Minibinder variants against a DUF4241 domain-containing protein

The starting design is an 88-residue minibinder modelled against a DUF4241 domain-containing protein from Nocardioidaceae. Its first strand runs along a target strand, with its second and third helices also touching the target. Every structure and binding effect here, however plausible, is computed rather than measured.

Target sequence: MRKPGYFATFRGTDYEVHILGRTWVEIRPDAVKGDLRRDFPGAIEYGSDDGRPWLRLPEDALDRYYSVRVNATWYGEPVWVEGIGDDGLIGIGYLGSSDFARTHGLRGQEREGFFGEVPEAELSEIRVTEKDLL

Starting design: MSVKEVTKREIKLLLARKGVPPEEVAEVLEKKHPNIEVLISNEGNYVVFKFKDEKTGEEYGEIRLSKAIVEKIERQAEDTPVDLKDYI

Co-folded model of the target and the binder:
């Protein structure tokens, strides 16, 4: 399953963008052995939040910068994918009826939309849309 | 009227326009308010717009919109295309 969100390719590797800035993106690599500046030269800024490193890359240093949206069908209804959990369950959103949502265990309410986590096997007609942002 | 109230209204209006996703909303807001940088992040089920002073980095505030509301607004915009110039 493609993870929806914003992504940046730097030196051949894709990273999830955690903050979209005016002319830069912030990424948060999982593990960096040694010096963060060595692994990511030319960043505008390097930092750490609660021991977790982050850095900000200028947009012109990226090979690619793009968004990913994922739509699917779940029990015959249109849903979108919000993310992929560590347990492998898929976060989905739904903008349809409260009767359907309650029947299938989604939480939320009709005005603000419904949400839940579901097995990937329950999704069909998965459609991935990428949009270049450069 | 607070900056937060004005900016939230502007974000909703821009999202309601055809083909104006969150990153394009930020560009329009930064053009209208050159002293403000707009940062976008995803936090759980929310899209978060943070507003900071362009020179000092001081945070003026933030707007949180549920991803469902953003999706609903964008779907309505896709069904009825309009030129962004008509709203600027």
């Amino acid at each position: 399953m493609r993870k929806p969100g914003y992504f940046a390719t730097f030196r051949g590797t894709d990273y999830e963008v955690h903050i979209l800035g005016r002319t830069w993106v912030e990424i948060r690599p999982d593990a960096v052995k040694g010096d963060l500046r060595r692994d990511f030269p030319g960043a505008i800024e390097y930092g750490s939040d609660d021991g977790r490193p982050w850095l900000r890359l200028p947009e012109d240093a990226l090979d690619r910068y793009y968004s990913v949206r994922v739509n699917a069908t779940w029990y015959g209804e249109p849903v979108w994918v919000e993310g992929i959990g560590d347990d492998g369950l898929i976060g989905i959103g739904y903008l349809g009826s409260s009767d359907f949502a309650r029947t299938h265990g989604l939480r939320g309410q009709e005005r603000e939309g419904f949400f839940g986590e579901v097995p990937e096997a329950e999704l069909s007609e998965i459609r991935v849309t990428e949009k270049d942002l450069l | 009227m607070s900056v937060k109230e004005v900016t939230k209204r502007e974000i909703k209006l821009l999202l309601a326009r055809k083909g104006v996703p969150p990153e394009e909303v930020a560009e329009v807001l930064e053009k209208k308010h050159p002293n403000i940088e707009v940062l976008i992040s995803n936090e759980g089920n929310y899209v978060v717009f943070k507003f900071k002073d362009e020179k000092t980095g001081e945070e003026y505030g933030e707007i949180r919109l549920s991803k469902a509301i953003v999706e609903k607004i964008e779907r309505q915009a896709e069904d009825t295309p309009v030129d962004l110039k008509d709203y600027i």

Binder L39 rests against target I19 and W24, and binder I40 pairs backbone to backbone with target L20. Binder E30, E37 and E54 surround target R22, while helix 3 covers target W80, L95, E112 and F115. Below, substituted positions are the binder's, and the residues they touch are the target's. Each variant is built on and compared with the baseline, the best design so far.

The first variant has E to K at position 23 and I to Y at position 40. E23 hydrogen-bonds to Y6 and touches L133; I40 pairs with L20. With these substitutions, predicted binding weakens sharply. K23 moves to L20 and E59, while Y40 keeps the pairing and adds contact with Y6 and L20. Either could be responsible.

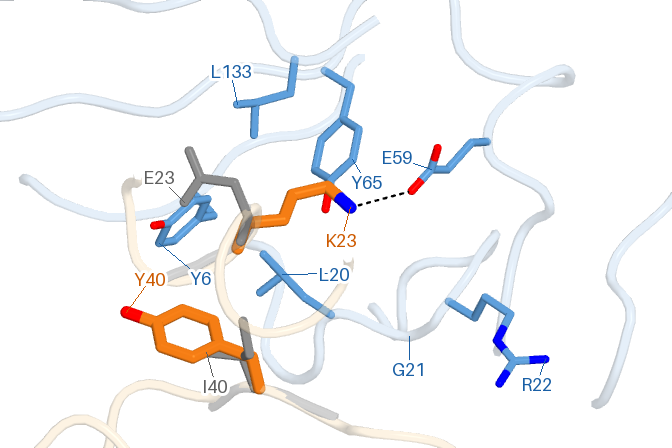
E to K at 23 and I to Y at 40 near target Y6, L20 and E59, with old side chains gray, new ones orange and target residues blue. Only one of the repeated predictions is pictured each time, with dashes for its possible hydrogen bonds; the text follows the consensus of the predictions, so the two can differ.

Next, E to A at position 23 comes with E to R at position 54, where the glutamate forms a salt bridge with R22. This variant may well bind as tightly as the baseline, by prediction. A23 only grazes Y65 and R54 has no lasting contact, so neither glutamate seems essential.

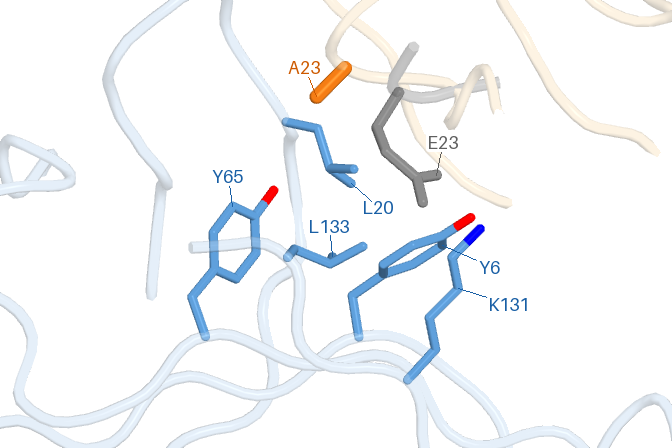
E to A at 23, near target Y6, Y65 and L133.

E to K at position 30 and E to A at position 54 replace two salt-bridge partners of R22. Upon substitution, the modelled complex forms far less readily. A54 loses contact and K30 puts a positive charge beside R22. Since position 54 has already tolerated a change, repulsion from K30 is the likelier cause.

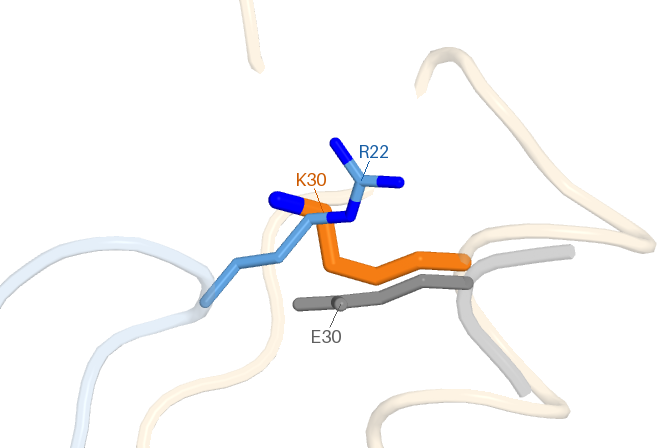
E to K at 30, beside target R22.

Another variant combines I to M at position 40, in the strand pairing, with E to R at position 71, where the glutamate bridges to R69 and touches W80 and L95. My guess from the model is that this strengthens binding, and it becomes the baseline. M40 adds contact with Y6 and L20. Binder R71 stays against W80 and hydrogen-bonds to target N71. These gains may outweigh its like charge near R69.

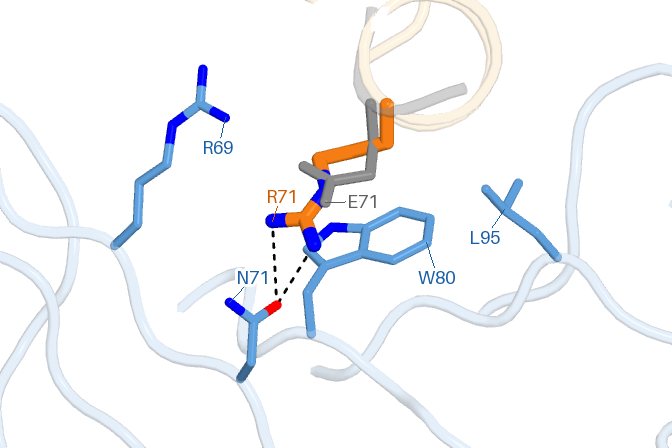
E to R at 71, among target R69, N71, W80 and L95.

I to V at position 36 accompanies E to G at position 74. The I36 backbone hydrogen-bonds to R22, and E74 bridges to R69. With these changes, predicted binding weakens. Neither new residue holds a contact. The lost salt bridge may matter, and glycine may also loosen helix 3.

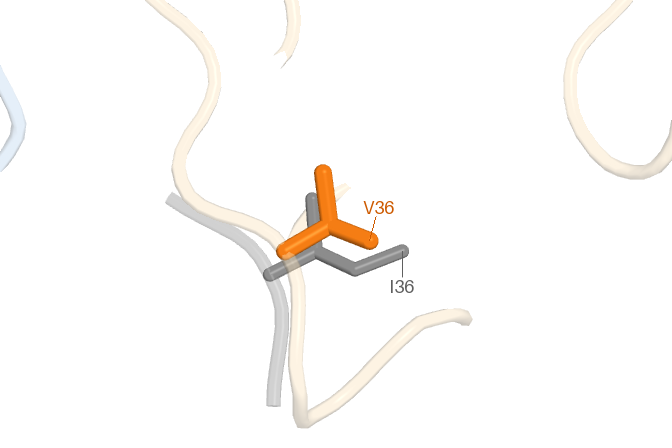
I to V at 36, with no target residue near enough to draw.

E to I at position 37 is paired with E to L at position 54. E37 lies against R22 and hydrogen-bonds to W24, and E54 bridges to R22. The variant is expected to bind about as tightly as the baseline. I37 leaves the target, L54 only brushes R22, and binder I36 loses its backbone bond. All these contacts appear dispensable here.

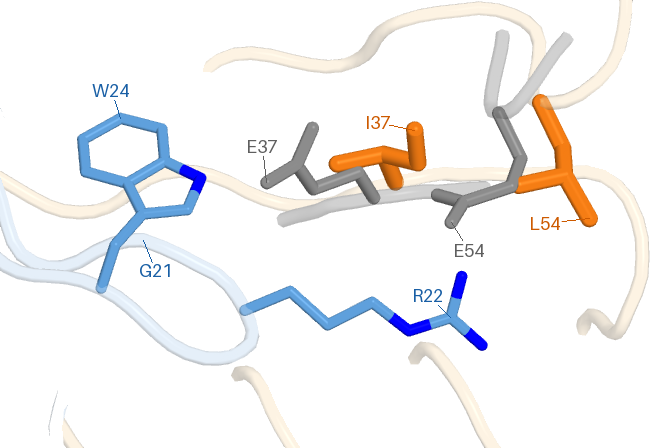
E to I at 37 and E to L at 54, near target R22 and W24.

E to V at position 30 and K to M at position 67 replace residues that bridge to R22 and E82, respectively. The predicted complex forms less readily. V30 makes no lasting contact, M67 turns to W80, and binder E23 lets go of Y6 and L133. Losing both charge pairs is a plausible cause.

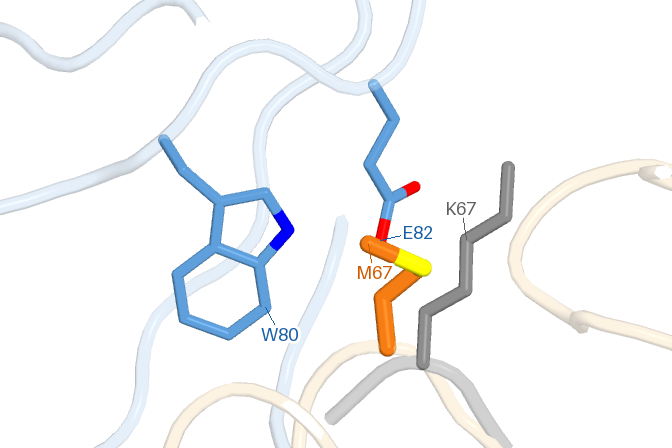
K to M at 67, near target W80 and E82.

Next come N to R at position 45 and I to V at position 69. N45 rests against F115, and I69 skims R111. The model suggests that the pair strengthens binding, and it is carried forward. R45 keeps F115 and takes over the E82 salt bridge from binder K67, while V69 settles against E112. Arginine probably suits a site with both an acid and an aromatic ring, though V69 may contribute.

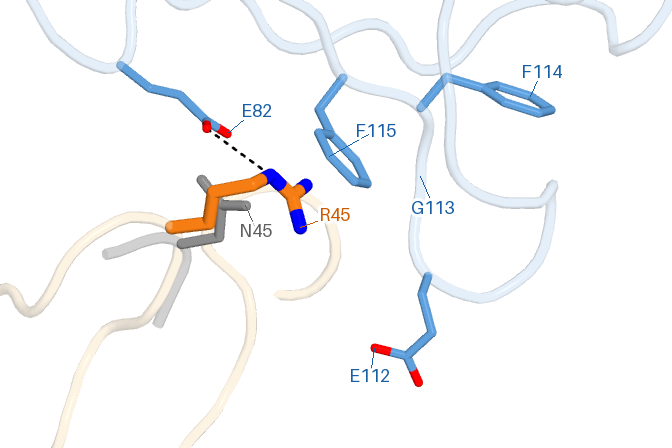
N to R at 45, near target E82 and F115.

P to K at position 21 comes with A to G at position 68. P21 grazes K131, and A68 sits against W80 and G113. With both, predicted binding improves, making this the baseline. K21 lies against R69 despite their like charges, binder R71 also meets R69, and G68 touches the target only lightly. The contacts do not readily explain the gain.

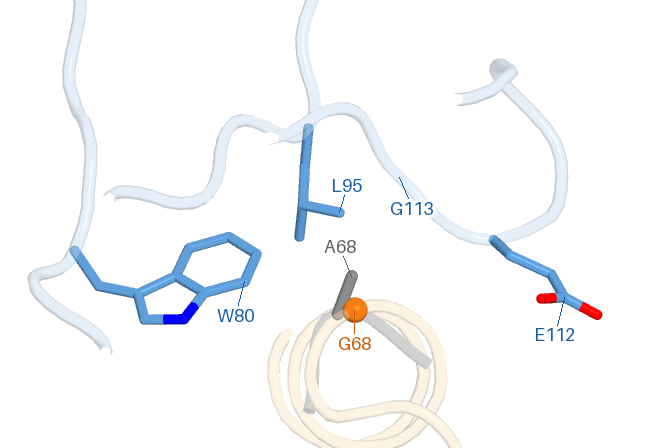
A to G at 68, near target W80, L95, E112 and G113.

A to I at position 26 and S to P at position 66 alter a residue with no lasting contact and one that skims E112. Computed binding is about as tight as the baseline's. I26 reaches L20, G21 and R22, and P66 meets E112. Binder E54 loses its salt bridge and binder K21 and R71 ease off R69, perhaps cancelling the gains.

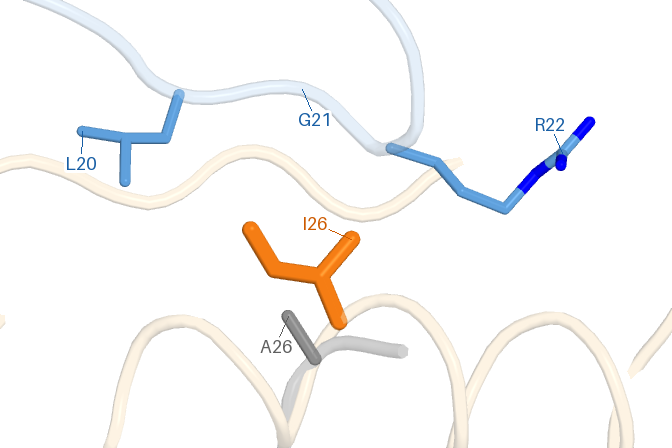
A to I at 26, near target L20, G21 and R22.

P to L at position 22 joins R to H at position 45. P22 brushes Y6 and R69; R45 engages E82 and F115. The modelled complex forms as readily as before. L22 just reaches Y6. H45 hydrogen-bonds to E82 and keeps F115, suggesting that a polar partner can stand in for the salt bridge.

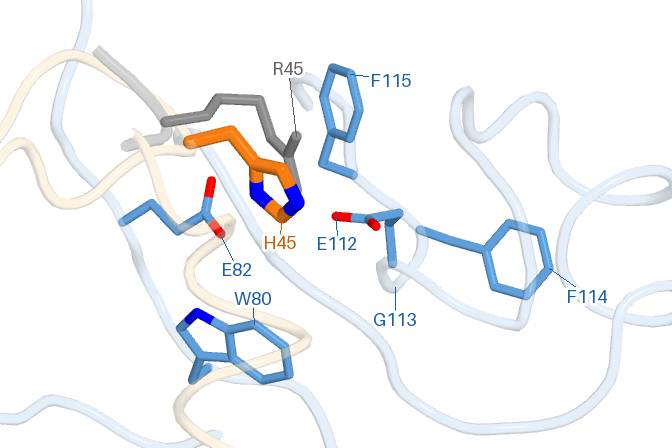
R to H at 45, near target E82 and F115.

E to V at position 37 and E to W at position 74 replace the residues contacting R22 and W24, and R69, respectively. My reading of the prediction is that this greatly weakens binding. The binder shifts, and neither new residue holds the target. Isoleucine is tolerated at 37, so suspicion falls on trading the R69 salt bridge for a bulky ring.

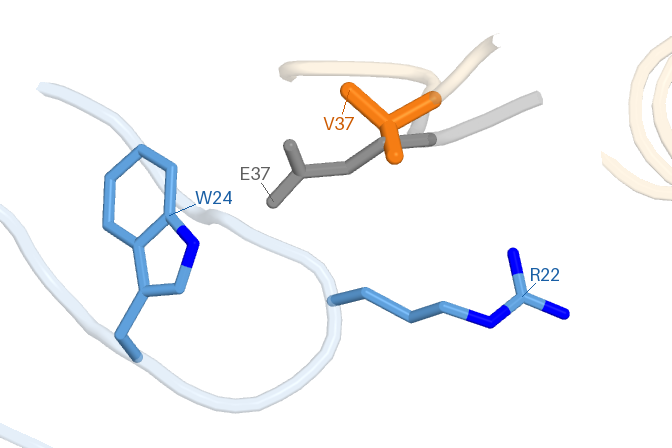
E to V at 37, near target R22 and W24.

E to F at position 30 and E to Y at position 37 change two residues lying against R22, the second also bonded to W24. With these, predicted binding drops steeply. F30 still touches R22, but Y37 makes no lasting contact. The site may miss the negative charge or accommodate rings poorly.

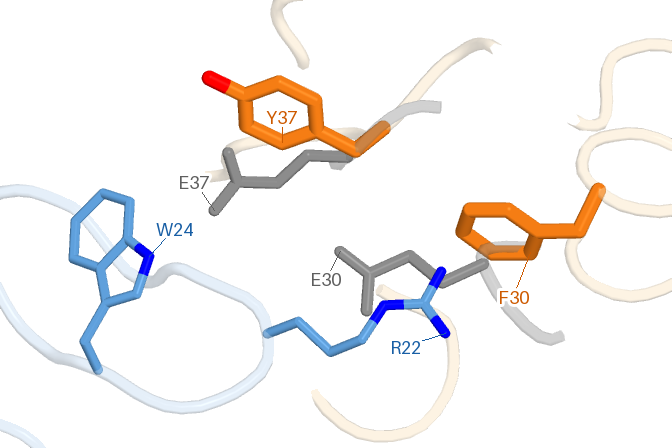
E to Y at 37 and E to F at 30, near target R22 and W24.

M to F at position 40 comes with S to P at position 66. M40 contacts Y6 and L20, and S66 grazes E112. In the model, this variant may well match the baseline's binding. F40 preserves the methionine's contacts and P66 meets E112. Position 40 seems to have room for a ring, which points to K23 in the first variant.

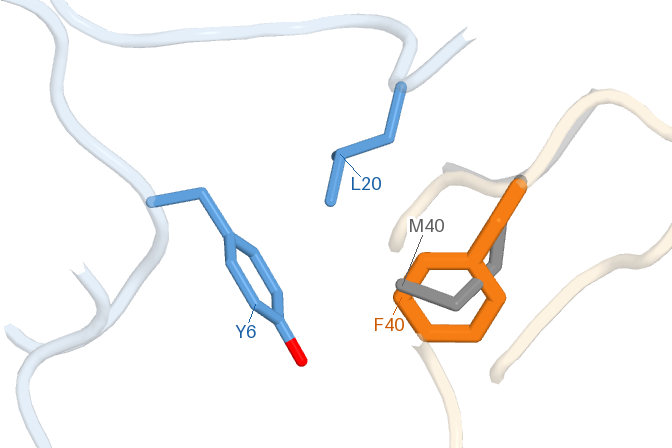
M to F at 40, beside target Y6 and L20.

G to A at position 68 accompanies V to L at position 69. G68 lightly touches W80, L95 and E112, and V69 rests against E112. The complex is predicted to form about as readily. A68 regains W80, while L69 loosens from E112. Glycine therefore looks unnecessary, hinting that K21 drove the earlier gain.

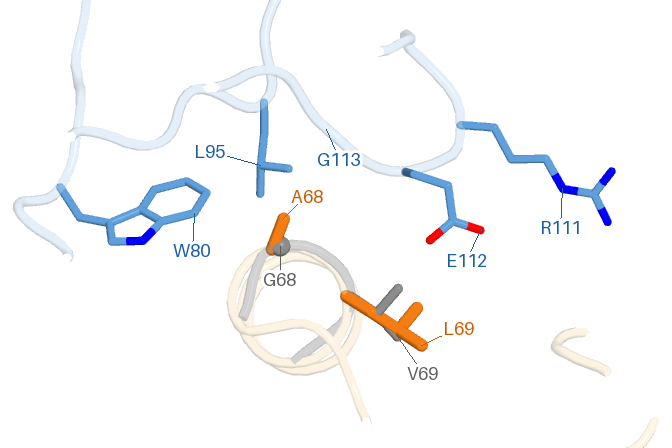
G to A at 68 and V to L at 69, near target W80 and E112.

M to Q at position 40 and R to K at position 75 replace residues lying against Y6 and L20, and L95, respectively. The model suggests that this weakens binding. Q40 keeps L20 and hydrogen-bonds to Y6, displacing the bond from binder E23, while K75 loses L95. Reduced nonpolar contact at either site could explain it.

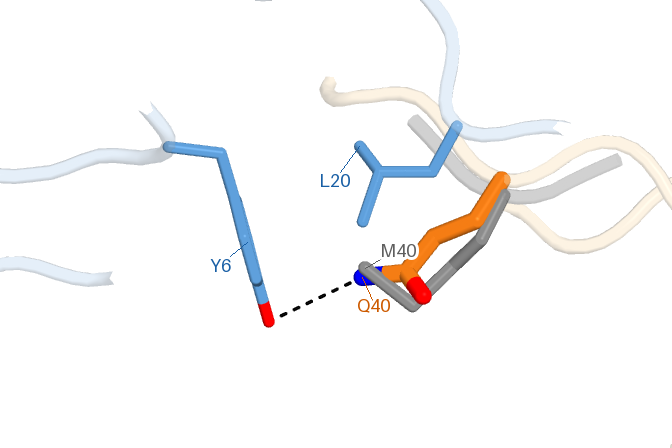
M to Q at 40, beside target Y6 and L20.

E to R at position 23 is combined with K to E at position 67. E23 contacts Y6 and L133, and K67 lies against E82. With these reversals, predicted binding weakens. R23 relocates to R22 and E59, E67 turns to W80, and binder E24 loses its bridge to K131. As with lysine, a positive charge at 23 may pull helix 2 out of place; E82 may also repel E67.

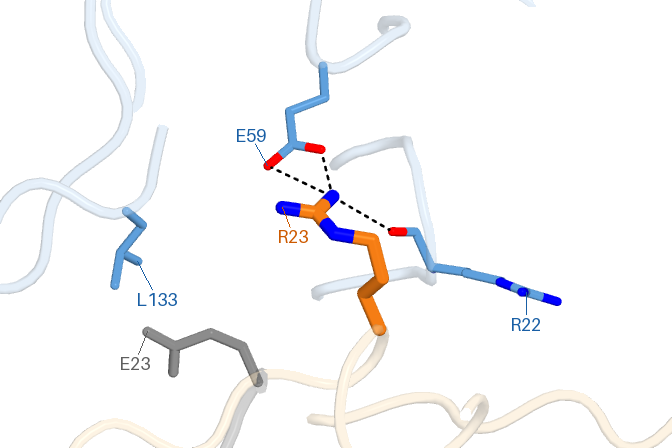
E to R at 23 near target R22, E59 and L133, with the old binder laid onto the new pose.

E to Y at position 37 is paired with R to F at position 75. E37 contacts R22 and W24, and R75 rests against L95. The variant is expected to bind far less tightly than the baseline. The model cannot place it reliably, so no contacts explain the loss, although both variants carrying Y37 fare badly.

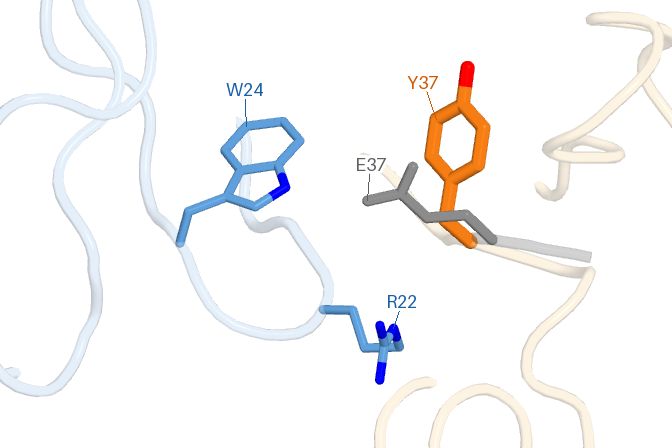
E to Y at 37 near target R22 and W24, with the variant laid onto the earlier design's pose.

P to A at position 22 comes with R to F at position 45. P22 skims Y6 and R69, while R45 bridges to E82 and touches F115. The modelled complex forms less readily. A22 loses contact. F45 touches E82, G91, I92 and F115 but cannot hydrogen-bond to E82, as arginine and histidine can. That may be the cost, even though binder K67 resumes its salt bridge.

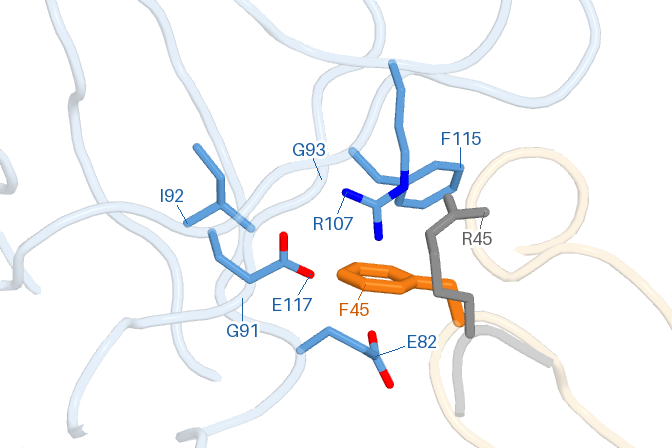
R to F at 45, among target E82, G91, I92 and F115.

The best design overall carries K21, M40, R45, G68, V69 and R71. It is predicted to bind far better than the starting design, with a confidently modelled interface.

Final design: MSVKEVTKREIKLLLARKGVKPEEVAEVLEKKHPNIEVLMSNEGRYVVFKFKDEKTGEEYGEIRLSKGVVRKIERQAEDTPVDLKDYI

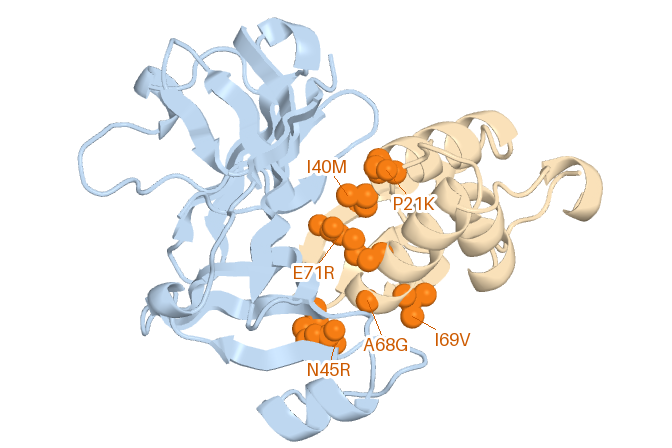
The final complex, with the target pale blue, the binder pale orange and side chains that differ from the start as orange spheres.

Because the substitutions come in pairs, preferences at single positions are inferences. The predictions favor a strand paired with target L20, with binder L39 against target I19 and W24, and methionine or phenylalanine at binder position 40. They favor glutamate at binder positions 30 and 74, facing target R22 and R69, and arginine or histidine at binder position 45, meeting target E82 and F115. Binder R71 and R75, against target W80 and L95, and binder K21 are worth keeping, while binder positions 54, 66 and 68 look tolerant. The predictions disfavor positive charge at binder positions 23 and 30, tyrosine at 37, a purely nonpolar ring at 45, and possibly glutamine at 40 or losing the lysine at 67.